Our target is a ribonuclease inhibitor from Dyadobacter chenwenxiniae, or possibly one domain of it. The site is mostly loop, with a little helix, and it mixes aromatic and acidic side chains.

Here is the target's sequence: MKIQLTIQGSSIRGISSFYDEINRVFMADEEWQIADSLDALDDLLYGGFGAARGATELEINWADVEFSRTALGYEETKRYYLGKLKPGSPFNKAFFLEKLKALNNGNGKTYFDLVMEIFSSHANITILTNQR

And here is our starting minibinder, 93 residues long: NKIEKVRERFRKEKDELIEKQEDRFKEAMKNPKAFRGLVSSFFEYLLQKLEEIIEEELEEGDEEEIEELKEELIEEVVKRLTEKLKEILEKRQ

Predicted complex (target, then binder):
Amino acid sequence: MKIQLTIQGSSIRGISSFYDEINRVFMADEEWQIADSLDALDDLLYGGFGAARGATELEINWADVEFSRTALGYEETKRYYLGKLKPGSPFNKAFFLEKLKALNNGNGKTYFDLVMEIFSSHANITILTNQR
Amino acid sequence: NKIEKVRERFRKEKDELIEKQEDRFKEAMKNPKAFRGLVSSFFEYLLQKLEEIIEEELEEGDEEEIEELKEELIEEVVKRLTEKLKEILEKRQ
Repeated sequence: MKIQLTIQGSSIRGISSFYDEINRVFMADEEWQIADSLDALDDLLYGGFGAARGATELEINWADVEFSRTALGYEETKRYYLGKLKPGSPFNKAFFLEKLKALNNGNGKTYFDLVMEIFSSHANITILTNQR
Repeated sequence: NKIEKVRERFRKEKDELIEKQEDRFKEAMKNPKAFRGLVSSFFEYLLQKLEEIIEEELEEGDEEEIEELKEELIEEVVKRLTEKLKEILEKRQ
């Protein structure tokens, strides 16, 4: 079954609002929500729950994608890595320090890039970014 | 006390949510990656729910006591989910 969904990219102003939009689009018929994490996004796309359930092909129209790209760009990504490096954080600090250094050197991926890599890793998913 | 209020509230909400997932677990078990994704994401949601309840009820407190409470309730989530999944598998056999 081909399932078609739309992500309203103009609603995305950062990582938190990105997951708000993902939950709005994918989790409307569930009584819970996915976490604000890339692993949770990846889990969602295997189609065990949410709106991806039952899809042999999933077509996602990402409206206003360039607004989303900017909102999930280098500055938001730097804030994300800095958050992982806070004292008392349970996260692997060496890993995130390496990612932050790469980003500062212009060699790193933005959060938008990481999200797109996850979508791309699911062969049954097509992202449409045009209006015509 | 406030710690016991956290226990009571979380246990009730966790148990209700887990019971409501039975059909989703049954359906997802047909595909290992879909199943792992469901269990992993749902588990993470329950952990976030616990943090939310702690923040709402305990605003301040002994960090060691709060950490012990988290460990206790997380272990209960693992046990309860494992029991539910075993129950589902036994019914299918």

Every structure and every verdict on binding here comes from computation, not from experiment.

At the start, the binder's first helix faces the target's E30, E31, W32 and R53. Its second helix lies across the target's W32, Q33, A35, D43, Y46 and F49. Each mutant carries one or more swaps in the binder, and we compare it with the working design, the best one so far.

We begin with S41A, in the second helix. The serine rests against the target's W32 and F49 and hydrogen-bonds to its D43. The swap is computed to be favorable, and this becomes the working design. Alanine keeps both aromatic neighbors, fits against D43, and hydrogen-bonds to it through the backbone. A methyl group probably suits this partly greasy spot better than a hydroxyl, and alanine also favors a helix.

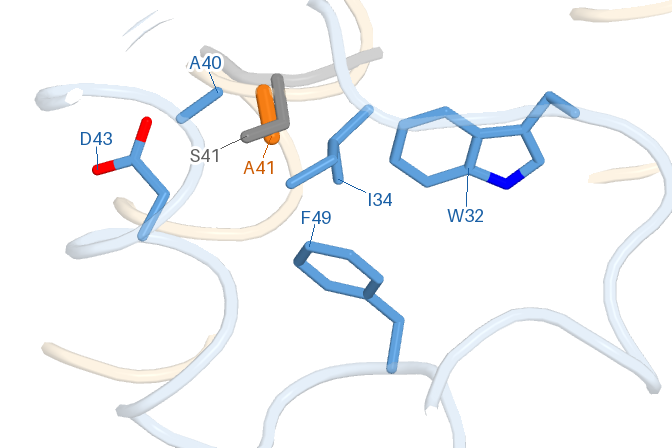
S41A near the target's W32, D43 and F49, with the old side chain gray, the new one orange and the target's residues blue. Throughout, dashed lines are the polar contacts of just the one model drawn; only those that persist from model to model count as bonds in the text.

E63L replaces a glutamate in the third helix that has no lasting contact with the target. The computed effect is neutral. Leucine makes no lasting contact either, so we keep the glutamate.

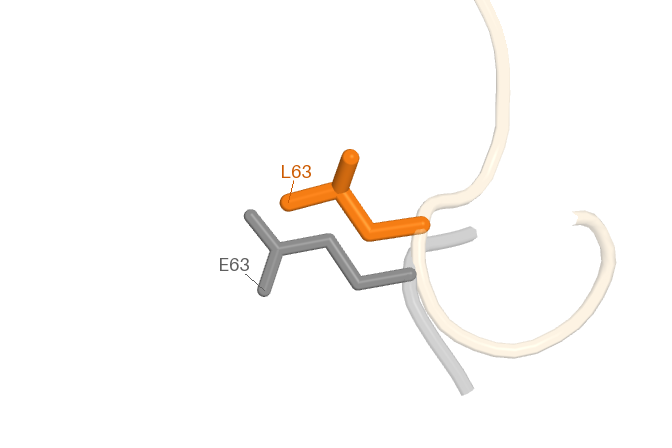
E63L, with no target residue near enough to draw.

With S40G, we remove a second-helix side chain that hydrogen-bonds to the target's D43. This too is computed to be neutral, and the serine stays. Glycine only grazes D43, which suggests that the bond contributes little.

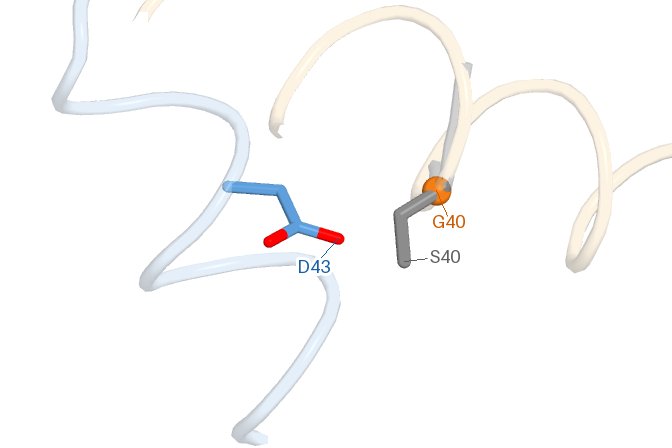
S40G beside the target's D43.

Now take L17Y+E19D+E44S. In the first helix, L17 brushes the target's E31 and E19 has no regular partner. In the second, E44 lies on the target's A35 and hydrogen-bonds to its S37. The combination is computed to be strongly unfavorable. No reliable binding arrangement emerges, so we have no new contacts to inspect. The bulkier tyrosine, or aspartate's poor fit in helices, could be responsible, but we cannot separate the swaps.

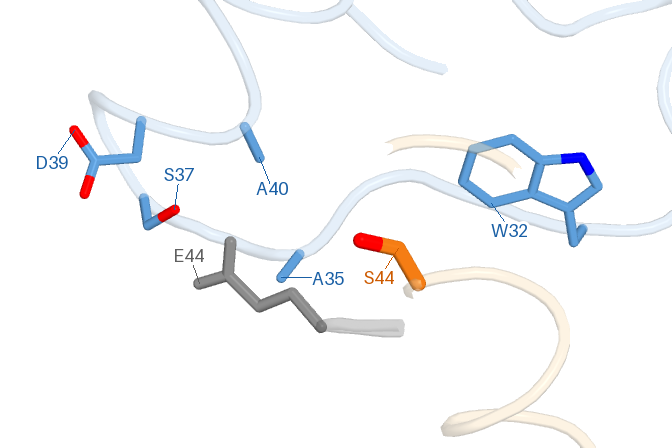
E44S near the target's A35, S37 and D39.

A34G+L38M+S40D falls entirely in the second helix. A34 skims the target's Y46, G47 and G48, L38 sits on its W32 and F49, and S40 bonds to its D43. Together they are computed to be neutral, and we carry none forward. Glycine skims the same residues, methionine holds both rings, and aspartate puts a negative charge near the acidic D43. The binder's R24 and N31 gain hydrogen bonds to the target's backbone, while its K20 and R24 lose some packing. The gains and losses may simply cancel.

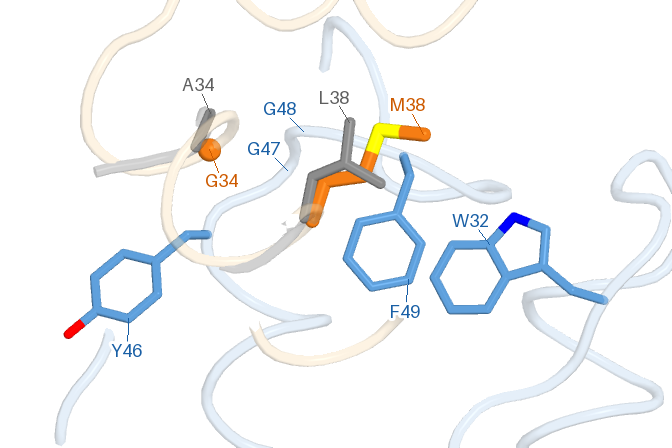
L38M and A34G with the target's W32, Y46, G47, G48 and F49.

Next comes F42M+E44S+I53K, again in the second helix. F42 leans on the target's W32, E44 meets its A35 and S37, and I53 has no lasting contact. This mutant is computed to be favorable, so all three swaps join S41A in the working design. Methionine stays on W32, serine only brushes A35, and lysine remains out of contact. The binder's L17 now reaches W32 and its Q48 bonds to the backbone of the target's D36, though its K20 loses packing on the target's E31. The helices may settle better around the tryptophan, but no single swap can take the credit. We also learn that E44S need not disrupt the modelled complex.

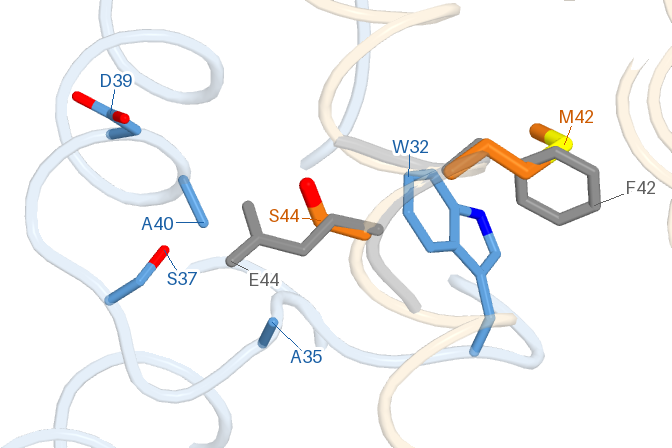
E44S and F42M with the target's W32, A35 and S37.

Y45E changes a second-helix tyrosine that lies against the target's W32 and Q33. The computed effect is strongly unfavorable, with no dependable placement of the binder. Glutamate probably cannot replace the ring's broad surface, and it brings a negative charge to an already acidic site.

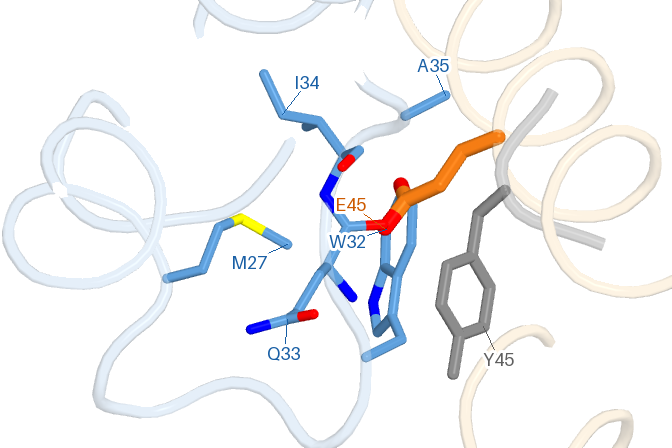
Y45E laid onto the earlier design's pose, near the target's W32 and Q33.

Y45F takes just the hydroxyl off that same tyrosine. This one is computed to be neutral, and we keep Y45. Phenylalanine covers the target's W32 and Q33 as before. Taken together, the two mutants suggest that the ring matters and the hydroxyl is dispensable.

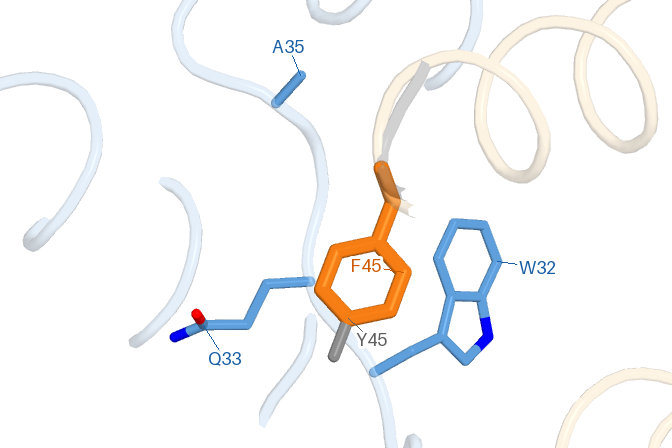
Y45F with the target's W32, Q33 and A35.

Consider Q21R+A28F+L38M. In the first helix, Q21 lightly touches the target's E30 and W32, and A28 its G48, while L38 spans its W32 and F49. The set is computed to be strongly unfavorable. Arginine forms a salt bridge to the target's E31, but the binder's K20 loses its own bridge there. Phenylalanine finds no steady partner, methionine holds only F49, and the binder's A41 stops packing against the target's D43. Since L38M kept both rings in an earlier mutant, the accompanying changes may be shifting the fit.

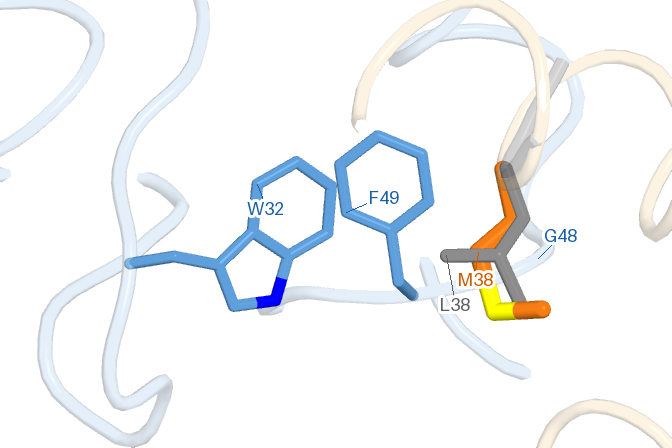
L38M with the target's W32, G48 and F49.

T82V is in the third helix, where the threonine makes no regular contact with the target. It is computed to be neutral. Valine is similar in shape and equally uninvolved, and the working design stays as it is.

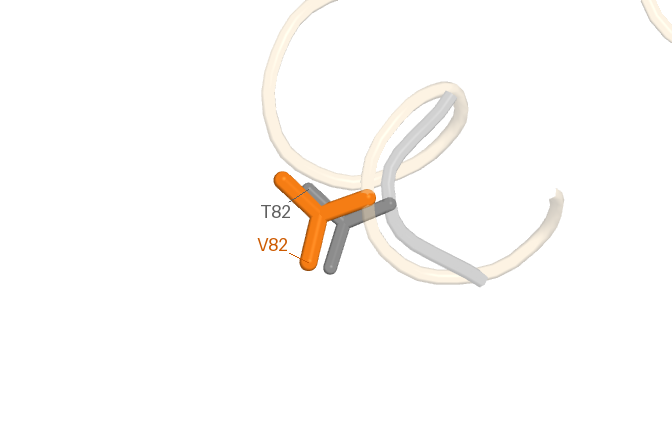
T82V, with no target residue within drawing range.

G37L adds a side chain in the second helix, where glycine just brushes the target's D43 and F49. The result is computed to be strongly unfavorable. Leucine presses on the target's D43 and Y46, and the binder's Q48 gains contact with the target's D36. But the binder's A41 loses both its packing and its backbone bond to D43, and its R24 slips off the target's R53. A branched, greasy group beside that aspartate seems to disturb the helix's seating.

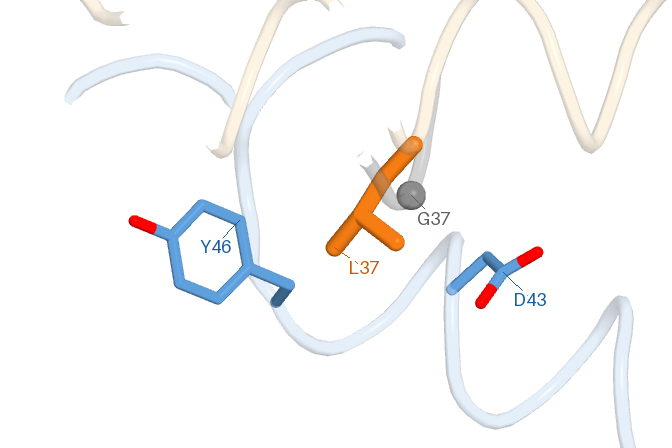
G37L beside the target's D43 and Y46.

L38P puts proline in place of the leucine spanning the target's W32 and F49. Here the computed effect is strongly unfavorable. Proline reaches only F49, and the binder's A41 and R24 lose packing on the target's D43 and R53, respectively, although its Q48 gains some on the target's D36. Proline is short and lacks the backbone hydrogen a helix needs, so both coverage and helix shape likely suffer.

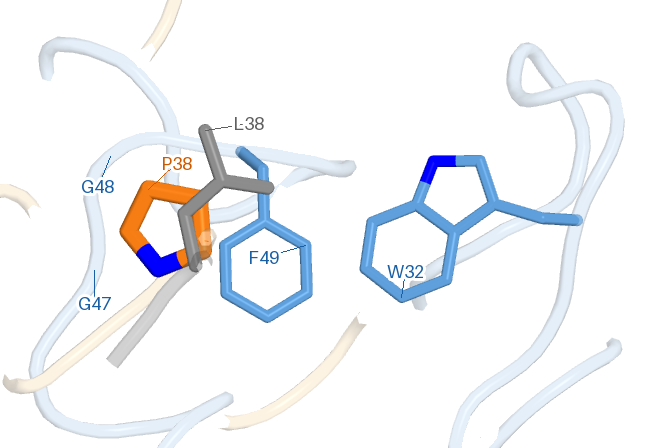
L38P with the target's W32, G48 and F49.

In E27R+K33R+L38T, the first helix's E27 starts out salt-bridged to the target's R53. In the second helix, K33 rests on the target's Y46, and L38 on its W32 and F49. The mutant is computed to be unfavorable. The binder's R33 keeps the tyrosine contact, but its R27 faces a like charge in R53, and its R24 loses packing there. Threonine touches F49 without reaching W32. Repulsion and an uncovered tryptophan are both plausible causes.

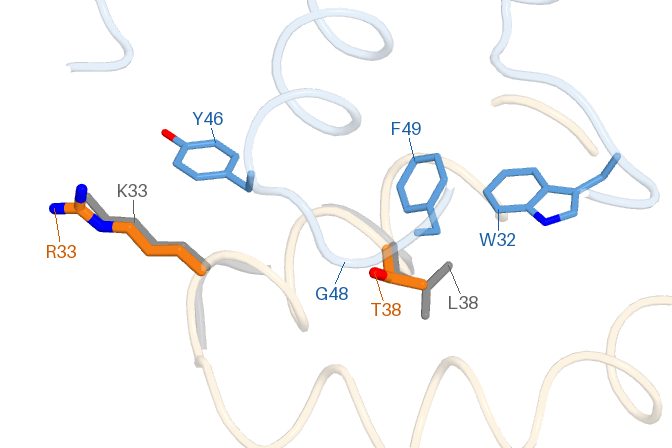
L38T and K33R with the target's W32, Y46 and F49.

E75K reverses a charge in the third helix, at a position without steady target contact. The effect is computed to be neutral. Lysine finds no partner either, so we leave E75 in place.

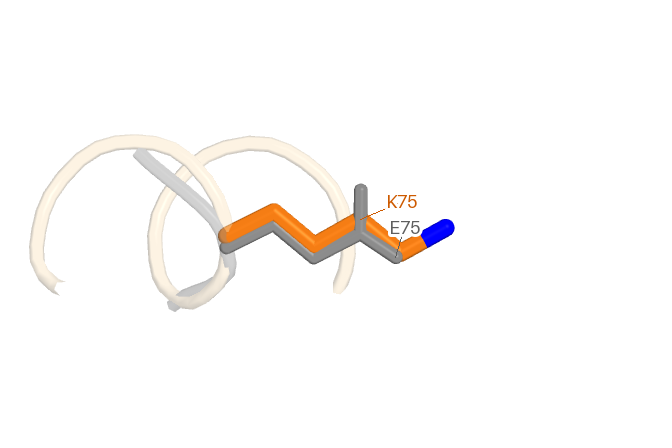
E75K, with no target residue close enough to show.

Now E27W+G37K+L38F. E27 pairs with the target's R53, G37 grazes its D43 and F49, and L38 covers its W32 and F49. This mutant is computed to be neutral, and we do not adopt it. The new tryptophan gives up the salt bridge but lies against the target's G48, R53 and G54. Lysine meets its D43 and Y46, and phenylalanine keeps both rings. The binder's R24 and A34 gain contacts too. So position 37 can take a side chain, at least in this company. A flexible, positive lysine may suit D43 better than leucine does, or the other swaps may be compensating.

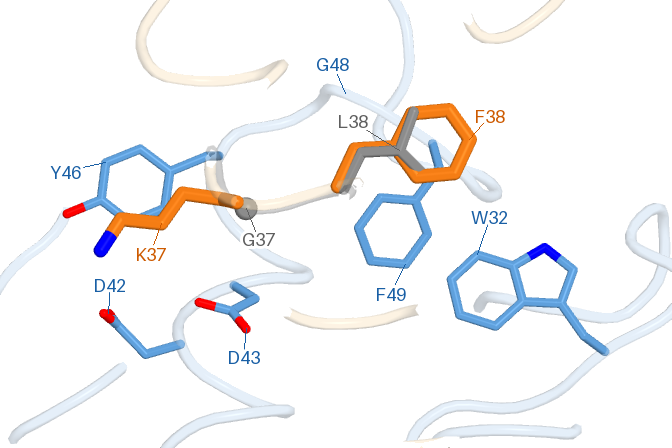
L38F and G37K with the target's W32, D43, Y46 and F49.

Q21D+R24H+L38M involves Q21, which brushes the target's E30 and W32, and R24, which salt-bridges to its E30 and lies against its R53. L38 again starts on both rings. The combination is computed to be unfavorable. Aspartate has no steady contact, histidine only grazes its neighbors, and methionine holds F49 alone. The binder's A28 and A34 gain some packing, but its A41 loses packing on the target's D43. The missing salt bridge and reduced cover on W32 may both contribute.

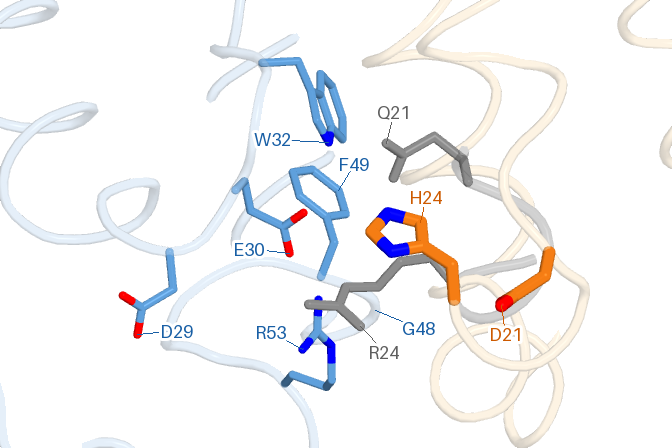
R24H and Q21D with the target's E30, W32 and R53.

Q21V+L38Q+A41W changes Q21, at the edge of the target's E30 and W32, along with L38 and A41, which both sit on its W32 and F49. A41 also meets its D43. The set is computed to be strongly unfavorable, and no trustworthy complex emerges. Tryptophan may be too large for the alanine's niche, and glutamine too polar for the rings, though neither is tested alone.

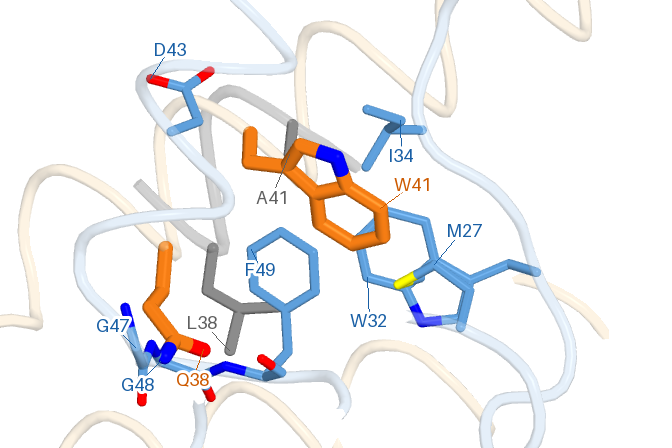
A41W and L38Q laid onto the earlier design's pose, near the target's W32, D43 and F49.

Q21L changes only that glutamine, with its light touch on the target's E30 and W32. The swap is computed to be neutral, and we keep Q21. Leucine settles against W32 and the binder's K20 regains packing on the target's E31, but the binder's M42 comes off W32. One contact with the tryptophan appears to replace another.

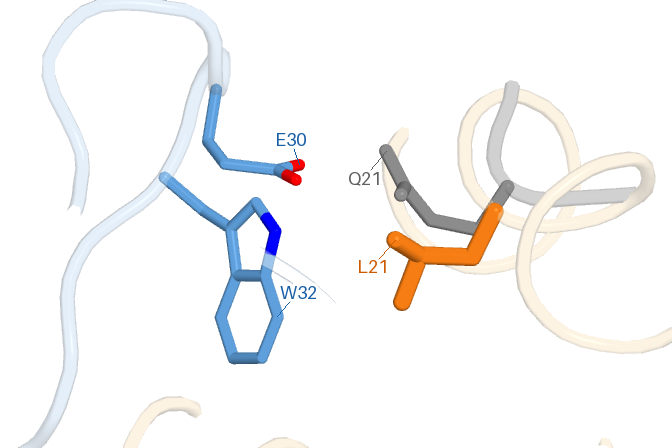
Q21L beside the target's E30 and W32.

That leaves S41A+F42M+E44S+I53K as our best design, predicted to bind better than the start, with a confidently modelled interface.

Its sequence is: NKIEKVRERFRKEKDELIEKQEDRFKEAMKNPKAFRGLVSAMFSYLLQKLEEKIEEELEEGDEEEIEELKEELIEEVVKRLTEKLKEILEKRQ

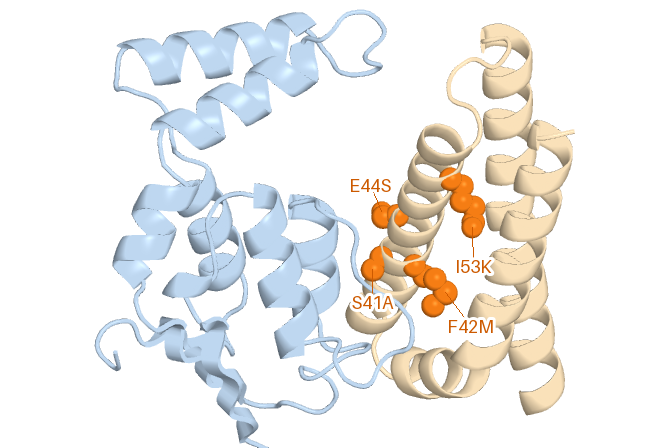
The whole final complex, with the target pale blue, the binder pale orange and the side chains that differ from the start as orange spheres.

So what does this target want? The predictions favor a nonpolar surface around its W32 and F49, supplied by the binder's L17, L38, A41, M42 and Y45. Position 41 does best with a small alanine, close to the target's D43. Position 45 wants an aromatic ring, with or without a hydroxyl. Position 38 wants a hydrophobic side chain that reaches both target rings: leucine does, as can methionine or phenylalanine, and every mutant that loses the W32 contact there is computed to be unfavorable.

Around that center, the favored design pairs the binder's K20, R24 and E27 with the target's E31, E30 and R53, respectively, although tryptophan at 27 is tolerated in combination. The binder's K33 rests on the target's Y46, and its Q48 meets the target's A35 and D36. The binder's S40 and the third-helix positions we tried appear to matter little.

The predictions argue against glutamate at binder position 45, proline at 38 and leucine at 37. More tentatively, since these changes come only in combinations, they also discourage bulk at 41, polar side chains at 38, arginine at 27 and giving up the arginine at 24.